The target is a Pseudoxanthomonas protein annotated as containing a peptidase S12 Pab87-related C-terminal domain, and the sequence used here may cover just one domain of it. The site of interest lies mostly on beta strands, with a few neighboring loop residues.

Target sequence: MRLPASLLLAATLCALPWHVAAQAAPDQGVLISQDTLDGYTGRYLTPDRLALRVWREGSVLKLQPDGGAPTTLIADSETTFHTSGGAARVEFAFDAADQVSHLLLVQGGATVKALRQQ

The binder is a 122-residue nanobody, starting from: QVQLVESGGALVQPGGSLRLSCAASGFTVKDYFMRWYRQAPGKEREWVATIYPPFGFTAYEDSVKGRFTISRDDARNTVYLQMNSLKPEDTAVYYCAKLDDDSDIDDEYDSWGQGTQVTVSS

In silico complex, binder last:
């Protein structure tokens, strides 16, 4: 009548392969809920006084440095993104209250923390 | 190994221009956050400018915005600081720095050059 354990195992296997496929740098990345993306929006400030704006457009995030052009953030996971063109990665990080407190901008051998502004 | 050599510092009159160069070896400048700092006699070292490769974002300290431009030449593995409308308060030793891989900016460690002297006086 039901062998749903086999079906459940197949569903688990399907989830694992698509996560591995995201490592191959897909054009659109992993789909992230709009509520999750909205949690990342705001302004961030690097120690070098570079202000970064993050906002949602539909199902993607945008990142714009003050005085520069915006770029699209393509999700690799719930919290990790790469810029279009693949030059840099962005990871959102949380405080003890599970609120986004900063992002990490990773490029080459360097990582820079940008603090979320009020 | 990692080496940064600044050059182009000079004595110049107020309103003048200079272009500083930072020749790098042991790493590829386009892969790293590169900075200029300066230190005037008796003052703490202060940040001047950063270039965020490869998407080319730049950031500047407020007193130099519109006057200074950071850039790089990837073929020569060199970072530049173009300084226009120079003022006496720009007098300092200018240092080029490579941002090392440290996620805590308060404990950050940069690789530094020897510095080049810029003197702006009438």
């Amino acid at each position: 009548m039901r062998l749903p354990a086999s079906l459940l195992l197949a569903a688990t296997l399907c989830a694992l392969p698509w996560h591995v496929a995201a490592q191959a740098a897909p054009d659109q990345g992993v789909l992230i809920s709009q509520d999750t993306l909205d949690g990342y929006t705001g302004r961030y400030l690097t120690p070098d006084r570079l202000a970064l704006r993050v906002w949602r457009e539909g199902s993607v995030l945008k990142l714009q440095p003050d005085g520069g052009a915006p770029t699209t953030l393509i999700a690799d996971s719930e919290t990790t993104f790469h810029t279009s063109g693949g030059a840099a990665r962005v990871e959102f990080a949380f405080d003890a209250a599970d609120q986004v407190s900063h992002l990490l901008l990773v490029q080459g051998g360097a990582t820079v923390k940008a603090l979320r502004q009020q | 190994q990692v080496q940064l050599v600044e050059s182009g510092g000079a004595l110049v009159q107020p309103g003048g221009s200079l272009r500083l160069s930072c020749a790098a070896s042991g790493f590829t400048v386009k892969d790293y956050f590169m900075r200029w700092y300066r230190q005037a006699p008796g003052k703490e070292r202060e940040w001047v400018a950063t270039i965020y490769p490869p998407f080319g974002f730049t950031a500047y300290e407020d007193s130099v915005k519109g006057r200074f431009t950071i850039s790089r030449d990837d073929a020569r593995n060199t970072v530049y600081l173009q300084m226009n409308s120079l003022k006496p308060e720009d007098t300092a030793v200018y240092y080029c720095a490579k941002l090392d891989d440290d996620s805590d900016i308060d404990d950050e460690y940069d690789s530094w050059g020897q510095g080049t002297q810029v003197t702006v006086s009438s």

All structures and binding effects described here are computed, and none has been measured. Numbering is sequential along each chain and follows no antibody scheme. A script picks the swaps, and each candidate is built on and compared with the incumbent, the best design so far. Swaps are always in the binder, whose three variable loops are CDR1, CDR2 and CDR3.

The first candidate swaps Phe55 to Ser in CDR2, and the predicted effect on binding is unfavorable. A large aromatic ring gives way to a small hydroxyl side chain. Neither the starting design nor this variant can be placed reliably on the target, so no contact explains the drop.

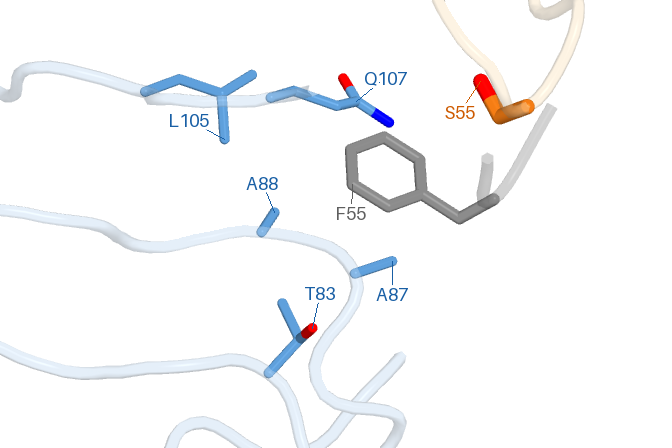
Phe55 to Ser near target Ala87, Leu105 and Gln107, with the old side chain gray, the new one orange and target residues blue. In every panel, a dashed line is a polar contact in that particular model; some don't hold up in repeat predictions, and the text doesn't count them.

Made together in CDR2, Tyr52 to Leu and Phe55 to Ser are predicted to weaken binding. The loop loses two aromatic rings, but its position on the target remains uncertain, and the starting design stays the incumbent.

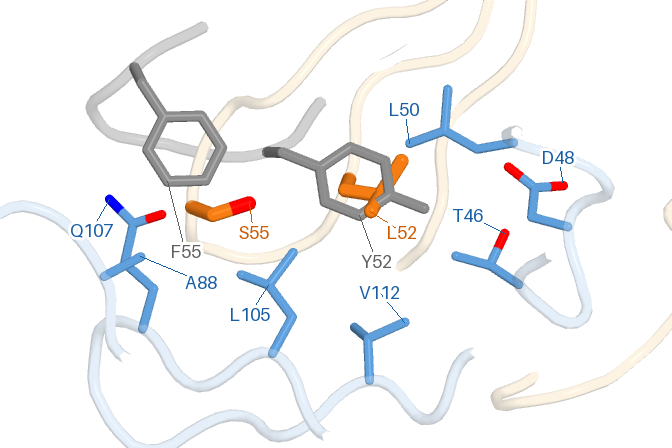
Tyr52 to Leu and Phe55 to Ser, with target Thr46, Leu50, Leu105 and Gln107.

With Asp101 to Tyr in CDR3, the nanobody is expected to bind about as strongly as the incumbent. Trading a negative charge for an aromatic ring brings no convincing binding arrangement, and the swap is dropped.

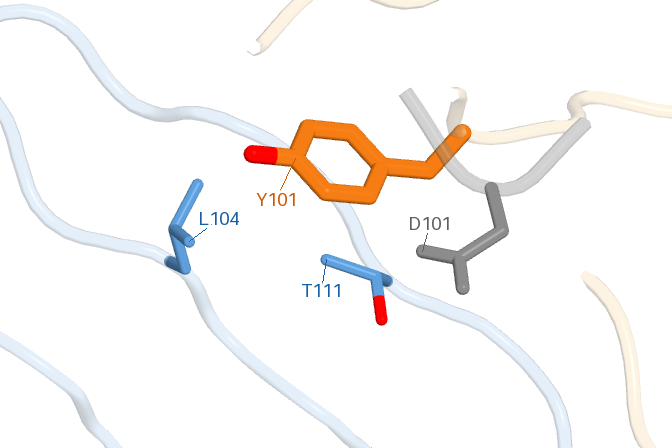
Asp101 to Tyr near target Leu104 and Thr111, with the old binder laid onto the new pose.

The next candidate pairs Phe55 to Ser with Phe57 to Trp, and the computed call on binding is favorable. A well-defined complex now appears. Binder Trp57 lies against target Leu50, Leu52, Leu63, Pro65, Leu105 and Gln107, while binder Ser55 forms a hydrogen bond to that same glutamine.

A broad indole ring suits a patch of leucines and proline, because it can shield several nonpolar side chains from water at once. Since Ser55 alone scores below the start, the tryptophan is what turns this pair into a gain, although it is never tested without the serine. Both swaps enter the new incumbent.

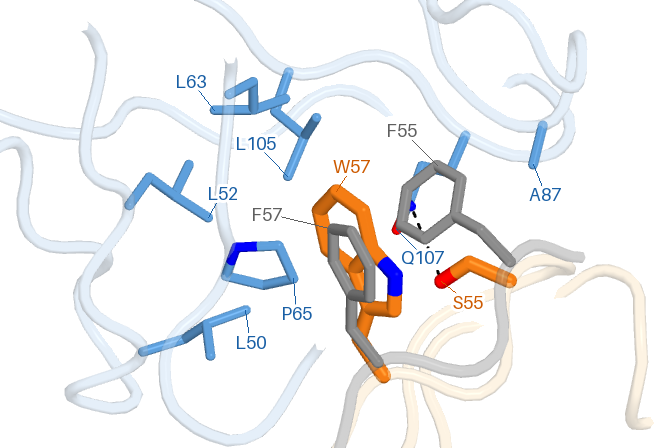
Phe55 to Ser and Phe57 to Trp, with target Leu50, Leu52, Leu63, Pro65, Leu105 and Gln107.

In the same loop, Tyr52 to Leu is predicted to weaken binding sharply. The incumbent's tyrosine hydrogen-bonds to target Thr46 and rests against target Leu50, Leu105 and Gln107. Leucine is hydrophobic but has neither the flat ring nor the hydroxyl, which may be why the complex is no longer well defined.

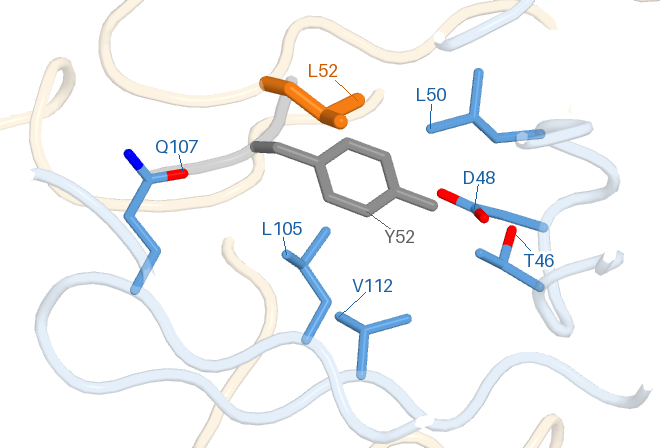
Tyr52 to Leu, with target Thr46, Leu50, Leu105 and Gln107.

A variant with Phe33 to Leu in CDR1 is modelled to bind about as strongly as the incumbent. The phenylalanine contacts target Ala110 and Val112, while the smaller leucine keeps only Ala110. Binder Ile105 also loses its contact with target Val112. These contacts seem dispensable here, but without a gain the incumbent keeps Phe33.

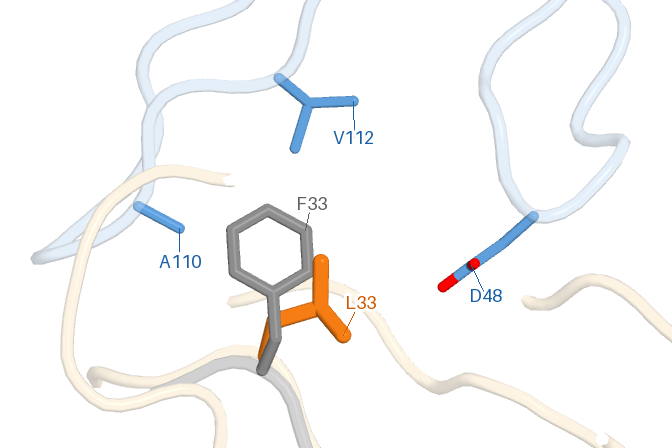
Phe33 to Leu, with target Asp48, Ala110 and Val112.

For Asp31 to Asn, also in CDR1, the binding prediction is strongly unfavorable. The swap removes a charge while nearly preserving shape, and the variant has no dependable placement on the target. The aspartate only grazes target Gly108, so its contacts do not account for so large a loss.

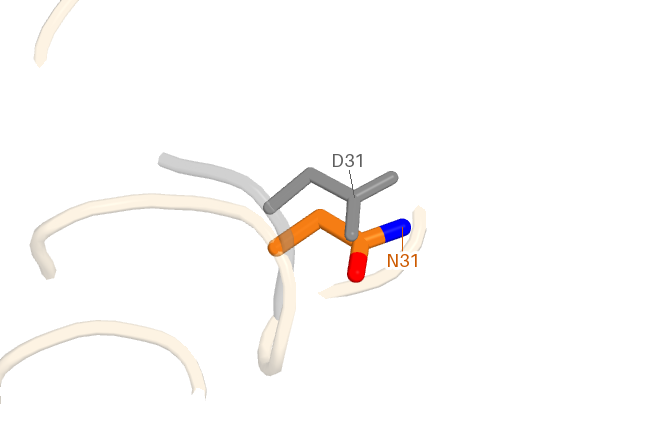
Asp31 to Asn, with no target residue close enough to be drawn.

Spanning CDR1 and CDR2, Arg35 to Leu with Tyr52 to Phe is expected to weaken binding greatly. In the incumbent, Arg35 forms a salt bridge with target Asp48 and Tyr52 hydrogen-bonds to target Thr46. Neither replacement can supply its predecessor's polar interaction, and the modelled complex becomes uncertain. Either loss, or both, could be responsible.

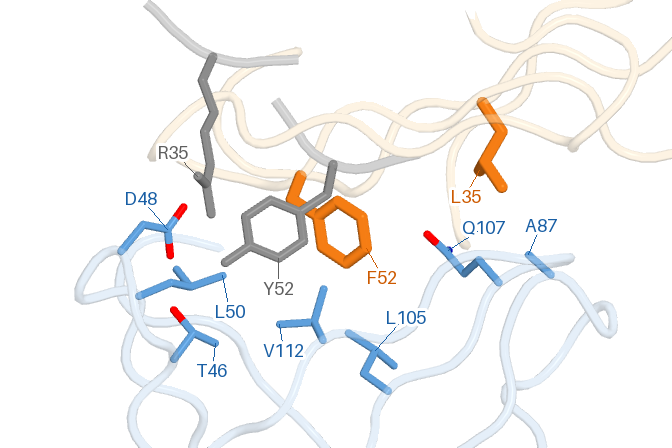
Arg35 to Leu and Tyr52 to Phe, with target Thr46, Asp48 and Leu50.

Carrying Tyr52 to Phe and Trp57 to Phe, the next candidate is predicted to bind far less strongly than the incumbent. Both positions stay aromatic, yet no clear binding arrangement survives. One loses the hydroxyl for target Thr46 and the other offers less surface to the target's leucine patch, suggesting that just any pair of rings will not do.

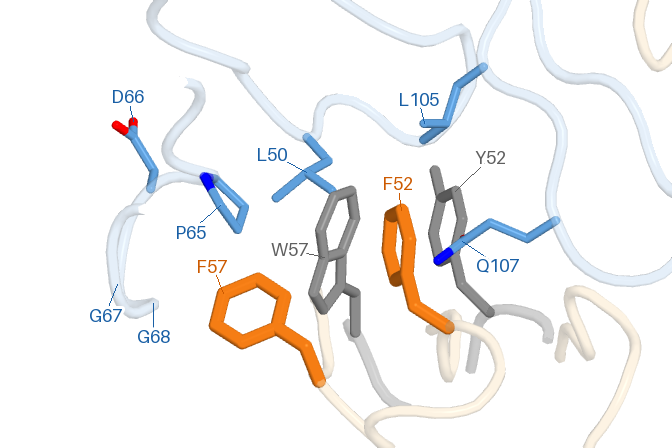
Tyr52 to Phe and Trp57 to Phe, with target Leu50, Pro65, Leu105 and Gln107.

Arg35 to Thr is evaluated together with Tyr52 to Val, and the computed call is strongly unfavorable. Both new side chains are short and branch close to the backbone. Threonine has no charge to pair with target Asp48, and valine has no hydroxyl to offer target Thr46. The binder cannot be positioned with confidence, and the two effects cannot be separated.

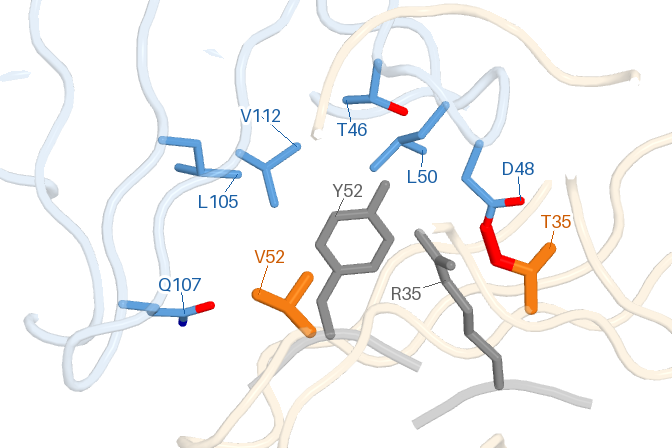
Arg35 to Thr and Tyr52 to Val, with target Thr46, Asp48, Leu50 and Val112.

On its own in CDR2, Tyr52 to Ala greatly weakens predicted binding. Cutting the side chain back to a methyl group removes both the hydrogen bond to target Thr46 and the ring that meets target Leu50 and Leu105. As with leucine, the complex loses definition, which points to the tyrosine as an anchor.

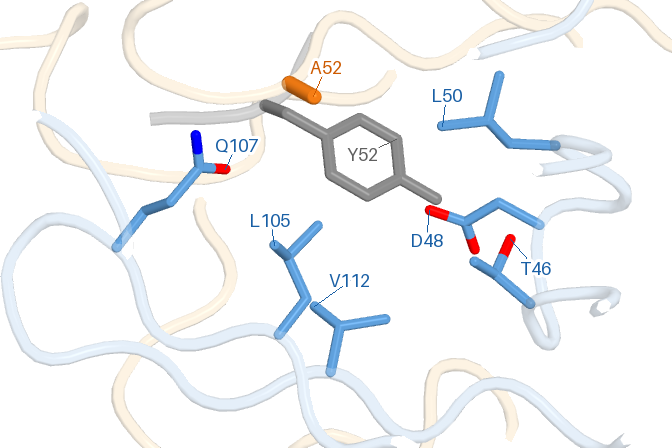
Tyr52 to Ala, with target Thr46, Leu50, Leu105 and Gln107.

The variant combining Tyr52 to Phe and Trp57 to Ala is expected to bind less strongly than the incumbent. It lacks the hydroxyl for target Thr46 and the entire indole that covers the leucine patch. The drop is milder than with phenylalanine at both positions, but neither variant has a reliable structure to explain the difference.

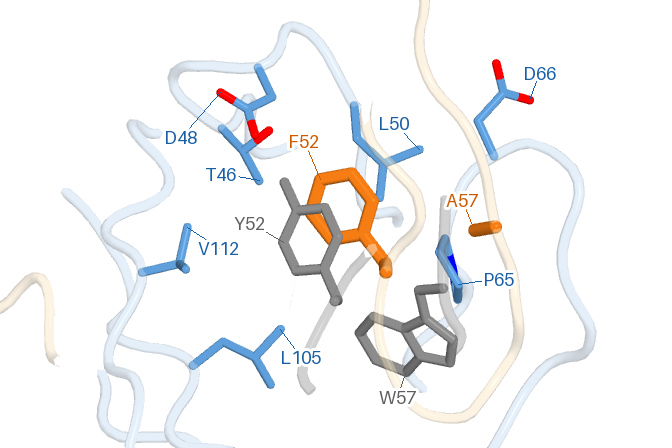
Tyr52 to Phe and Trp57 to Ala, with target Thr46, Leu50, Pro65 and Leu105.

For Ser55 to Thr plus Asp101 to Phe, the predicted effect on binding is strongly unfavorable. In the incumbent, Ser55 hydrogen-bonds to target Gln107 and Asp101 just brushes target Gly109; the variant's placement is unresolved. Threonine's extra methyl might crowd that hydrogen bond, or phenylalanine might disturb CDR3, but neither swap is tested alone.

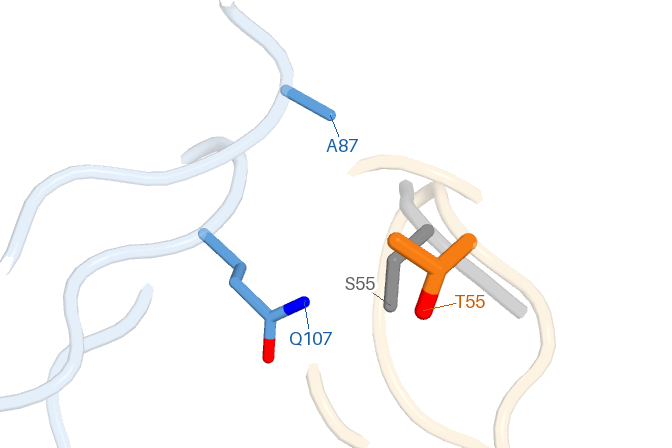
Ser55 to Thr, with target Ala87 and Gln107.

Across CDR2 and CDR3, Pro54 to Val with Ile105 to Leu is predicted to strengthen binding. Where binder Pro54 meets target Gln107, the valine meets target Ala87. Binder Leu105 keeps the isoleucine's contact with target Val112 and exchanges target Pro47 for Asp48. Meanwhile, binder Tyr52 and Trp57 stop leaning on target Gln107.

Removing proline frees the backbone, and leucine branches farther out than isoleucine, so either swap might let its loop settle into a better fit. The credit belongs to the pair, and both join the incumbent.

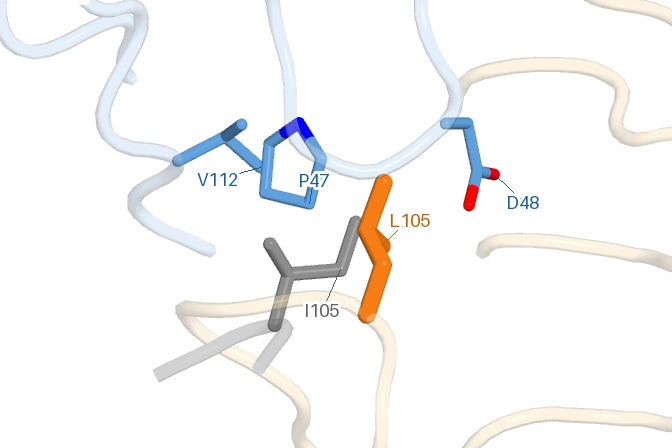
Ile105 to Leu, with target Pro47, Asp48 and Val112.

With Trp57 to Tyr and Ser103 to Trp, the nanobody is modelled to bind far less strongly than this new incumbent. Tyr57 still reaches target Leu50, Leu52, Pro65 and Leu105, but misses Leu63. In CDR3, the serine only skims target Thr111, and the bulky tryptophan makes just glancing contact with target Pro47, Thr111 and Lys113. Poorer coverage of the leucine patch is a plausible cause, though Trp103 may contribute.

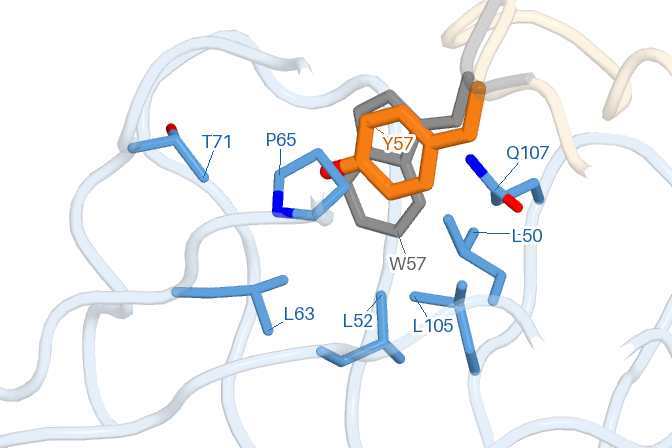
Trp57 to Tyr, with target Leu50, Leu52, Leu63, Pro65 and Leu105.

Phe33 to Leu returns on the current incumbent, and the computed call is favorable. The phenylalanine's contacts with target Ala110 and Val112 give way to light touches on target Asp48 and Val112. Elsewhere, the binder's framework residue Trp47 gains contact with target Arg49 and binder Tyr52 with target Val112, while binder Ala59 loses target Asp48.

The smaller side chain may help by letting its neighbors sit differently. The same swap is neutral before Val54 and Leu105 arrive in the binder, so its value appears to depend on that context. Leu33 is carried forward.

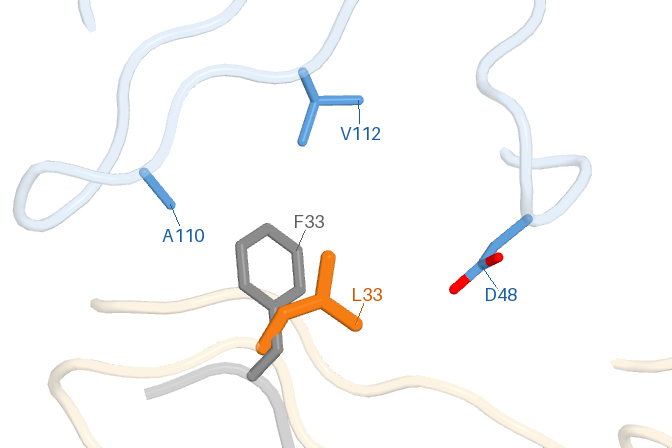
Phe33 to Leu, with target Asp48, Ala110 and Val112.

In CDR2 and CDR3, Tyr52 to Leu with Asp102 to Ser is expected to weaken binding. The leucine holds on to target Leu50 but gives up target Val112 and the hydrogen bond to Thr46. Binder Asp102 has no consistent partner, and its replacement scarcely reaches target Thr111. A new hydrogen bond from the backbone of binder Pro53 to target Gln107 apparently does not make up the difference.

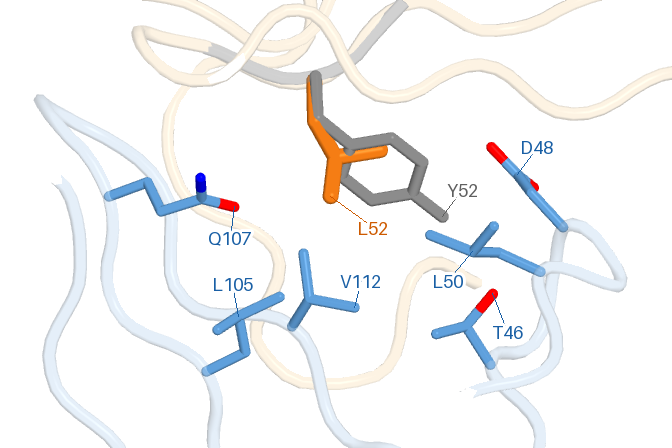
Tyr52 to Leu, with target Thr46, Leu50, Gln107 and Val112.

The candidate with Trp57 to Tyr and Ser103 to Asp is predicted to bind far less strongly than the incumbent. Here the tryptophan covers target Leu50, Leu52, Leu63, Pro65, Leu105 and, once more, Gln107. Tyrosine retains only Leu50, Leu52 and Pro65, although binder Pro53 again gains its backbone hydrogen bond. Neither side chain at binder position 103 steadily engages the target, making the smaller ring the likelier cause, but the added charge could act indirectly.

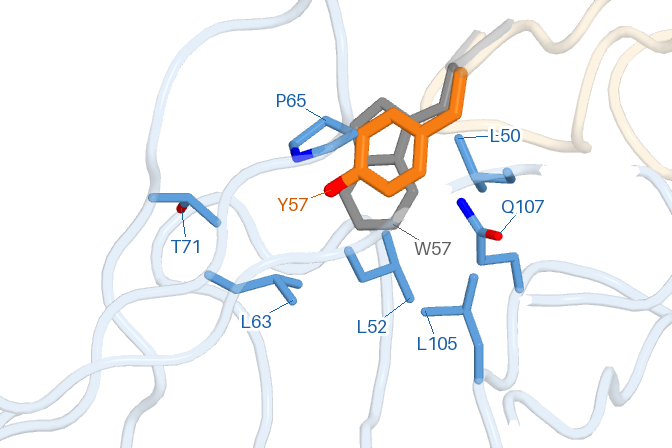
Trp57 to Tyr, with target Leu50, Leu52, Leu63, Pro65, Leu105 and Gln107.

Asp31 to Asn is assessed alongside Tyr52 to Leu, and the binding prediction is strongly unfavorable. Binder position 31 stays in faint contact with target Gly108. The leucine sits against target Leu50 and Gln107 but loses Val112 and the Thr46 hydrogen bond, and a salt bridge between binder Lys65 and target Asp66 also disappears. Each swap is damaging alone on an earlier incumbent, so both may contribute.

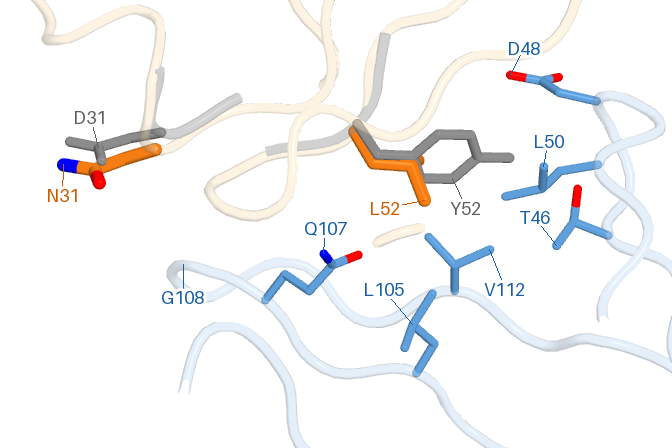
Asp31 to Asn and Tyr52 to Leu, with target Thr46, Leu50, Gln107, Gly108 and Val112.

The best design overall carries Phe33 to Leu, Pro54 to Val, Phe55 to Ser, Phe57 to Trp and Ile105 to Leu. It is predicted to bind far better than the start, and its interface is modelled with confidence.

Final sequence: QVQLVESGGALVQPGGSLRLSCAASGFTVKDYLMRWYRQAPGKEREWVATIYPVSGWTAYEDSVKGRFTISRDDARNTVYLQMNSLKPEDTAVYYCAKLDDDSDLDDEYDSWGQGTQVTVSS

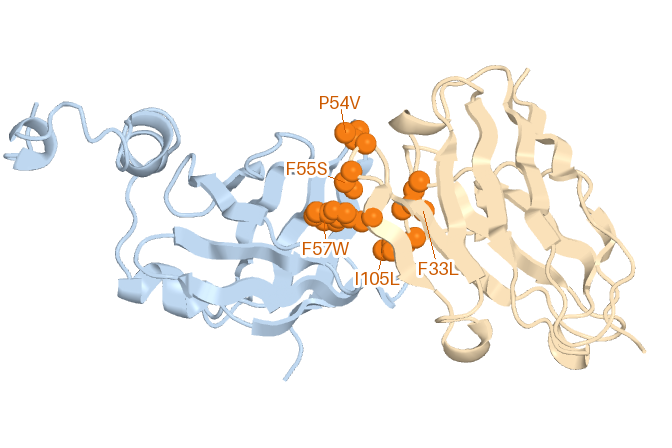
The whole final complex, with the target pale blue, the binder pale orange and side chains that differ from the start as orange spheres.

Against this target, the predictions favor an interface carried by the binder's CDR2. Position 57 wants tryptophan, broad enough to cover target Leu50, Leu52, Leu63, Pro65 and Leu105. Position 52 wants tyrosine, with a ring for target Leu50 and Val112 and a hydroxyl for Thr46. Between them, the best design has a small hydrogen-bonding serine at 55 facing target Gln107 and a compact valine at 54 against target Ala87. That valine is favored as a pair with leucine at binder position 105, and with both present, leucine is preferred to phenylalanine at 33.

Polar partners surround this nonpolar center in the model. Target Asp48 takes a salt bridge from binder Arg35 and a hydrogen bond from binder Thr50, and target Asp66 pairs with binder Lys65, though none of these is tested in isolation. The predictions argue against shrinking the binder's Trp57, replacing its Tyr52 or, less certainly, removing the charge of Arg35. They show no gain from candidates that add aromatic bulk at binder positions 101 or 103, and they favor aspartate over asparagine at 31, even though that residue hardly meets the target.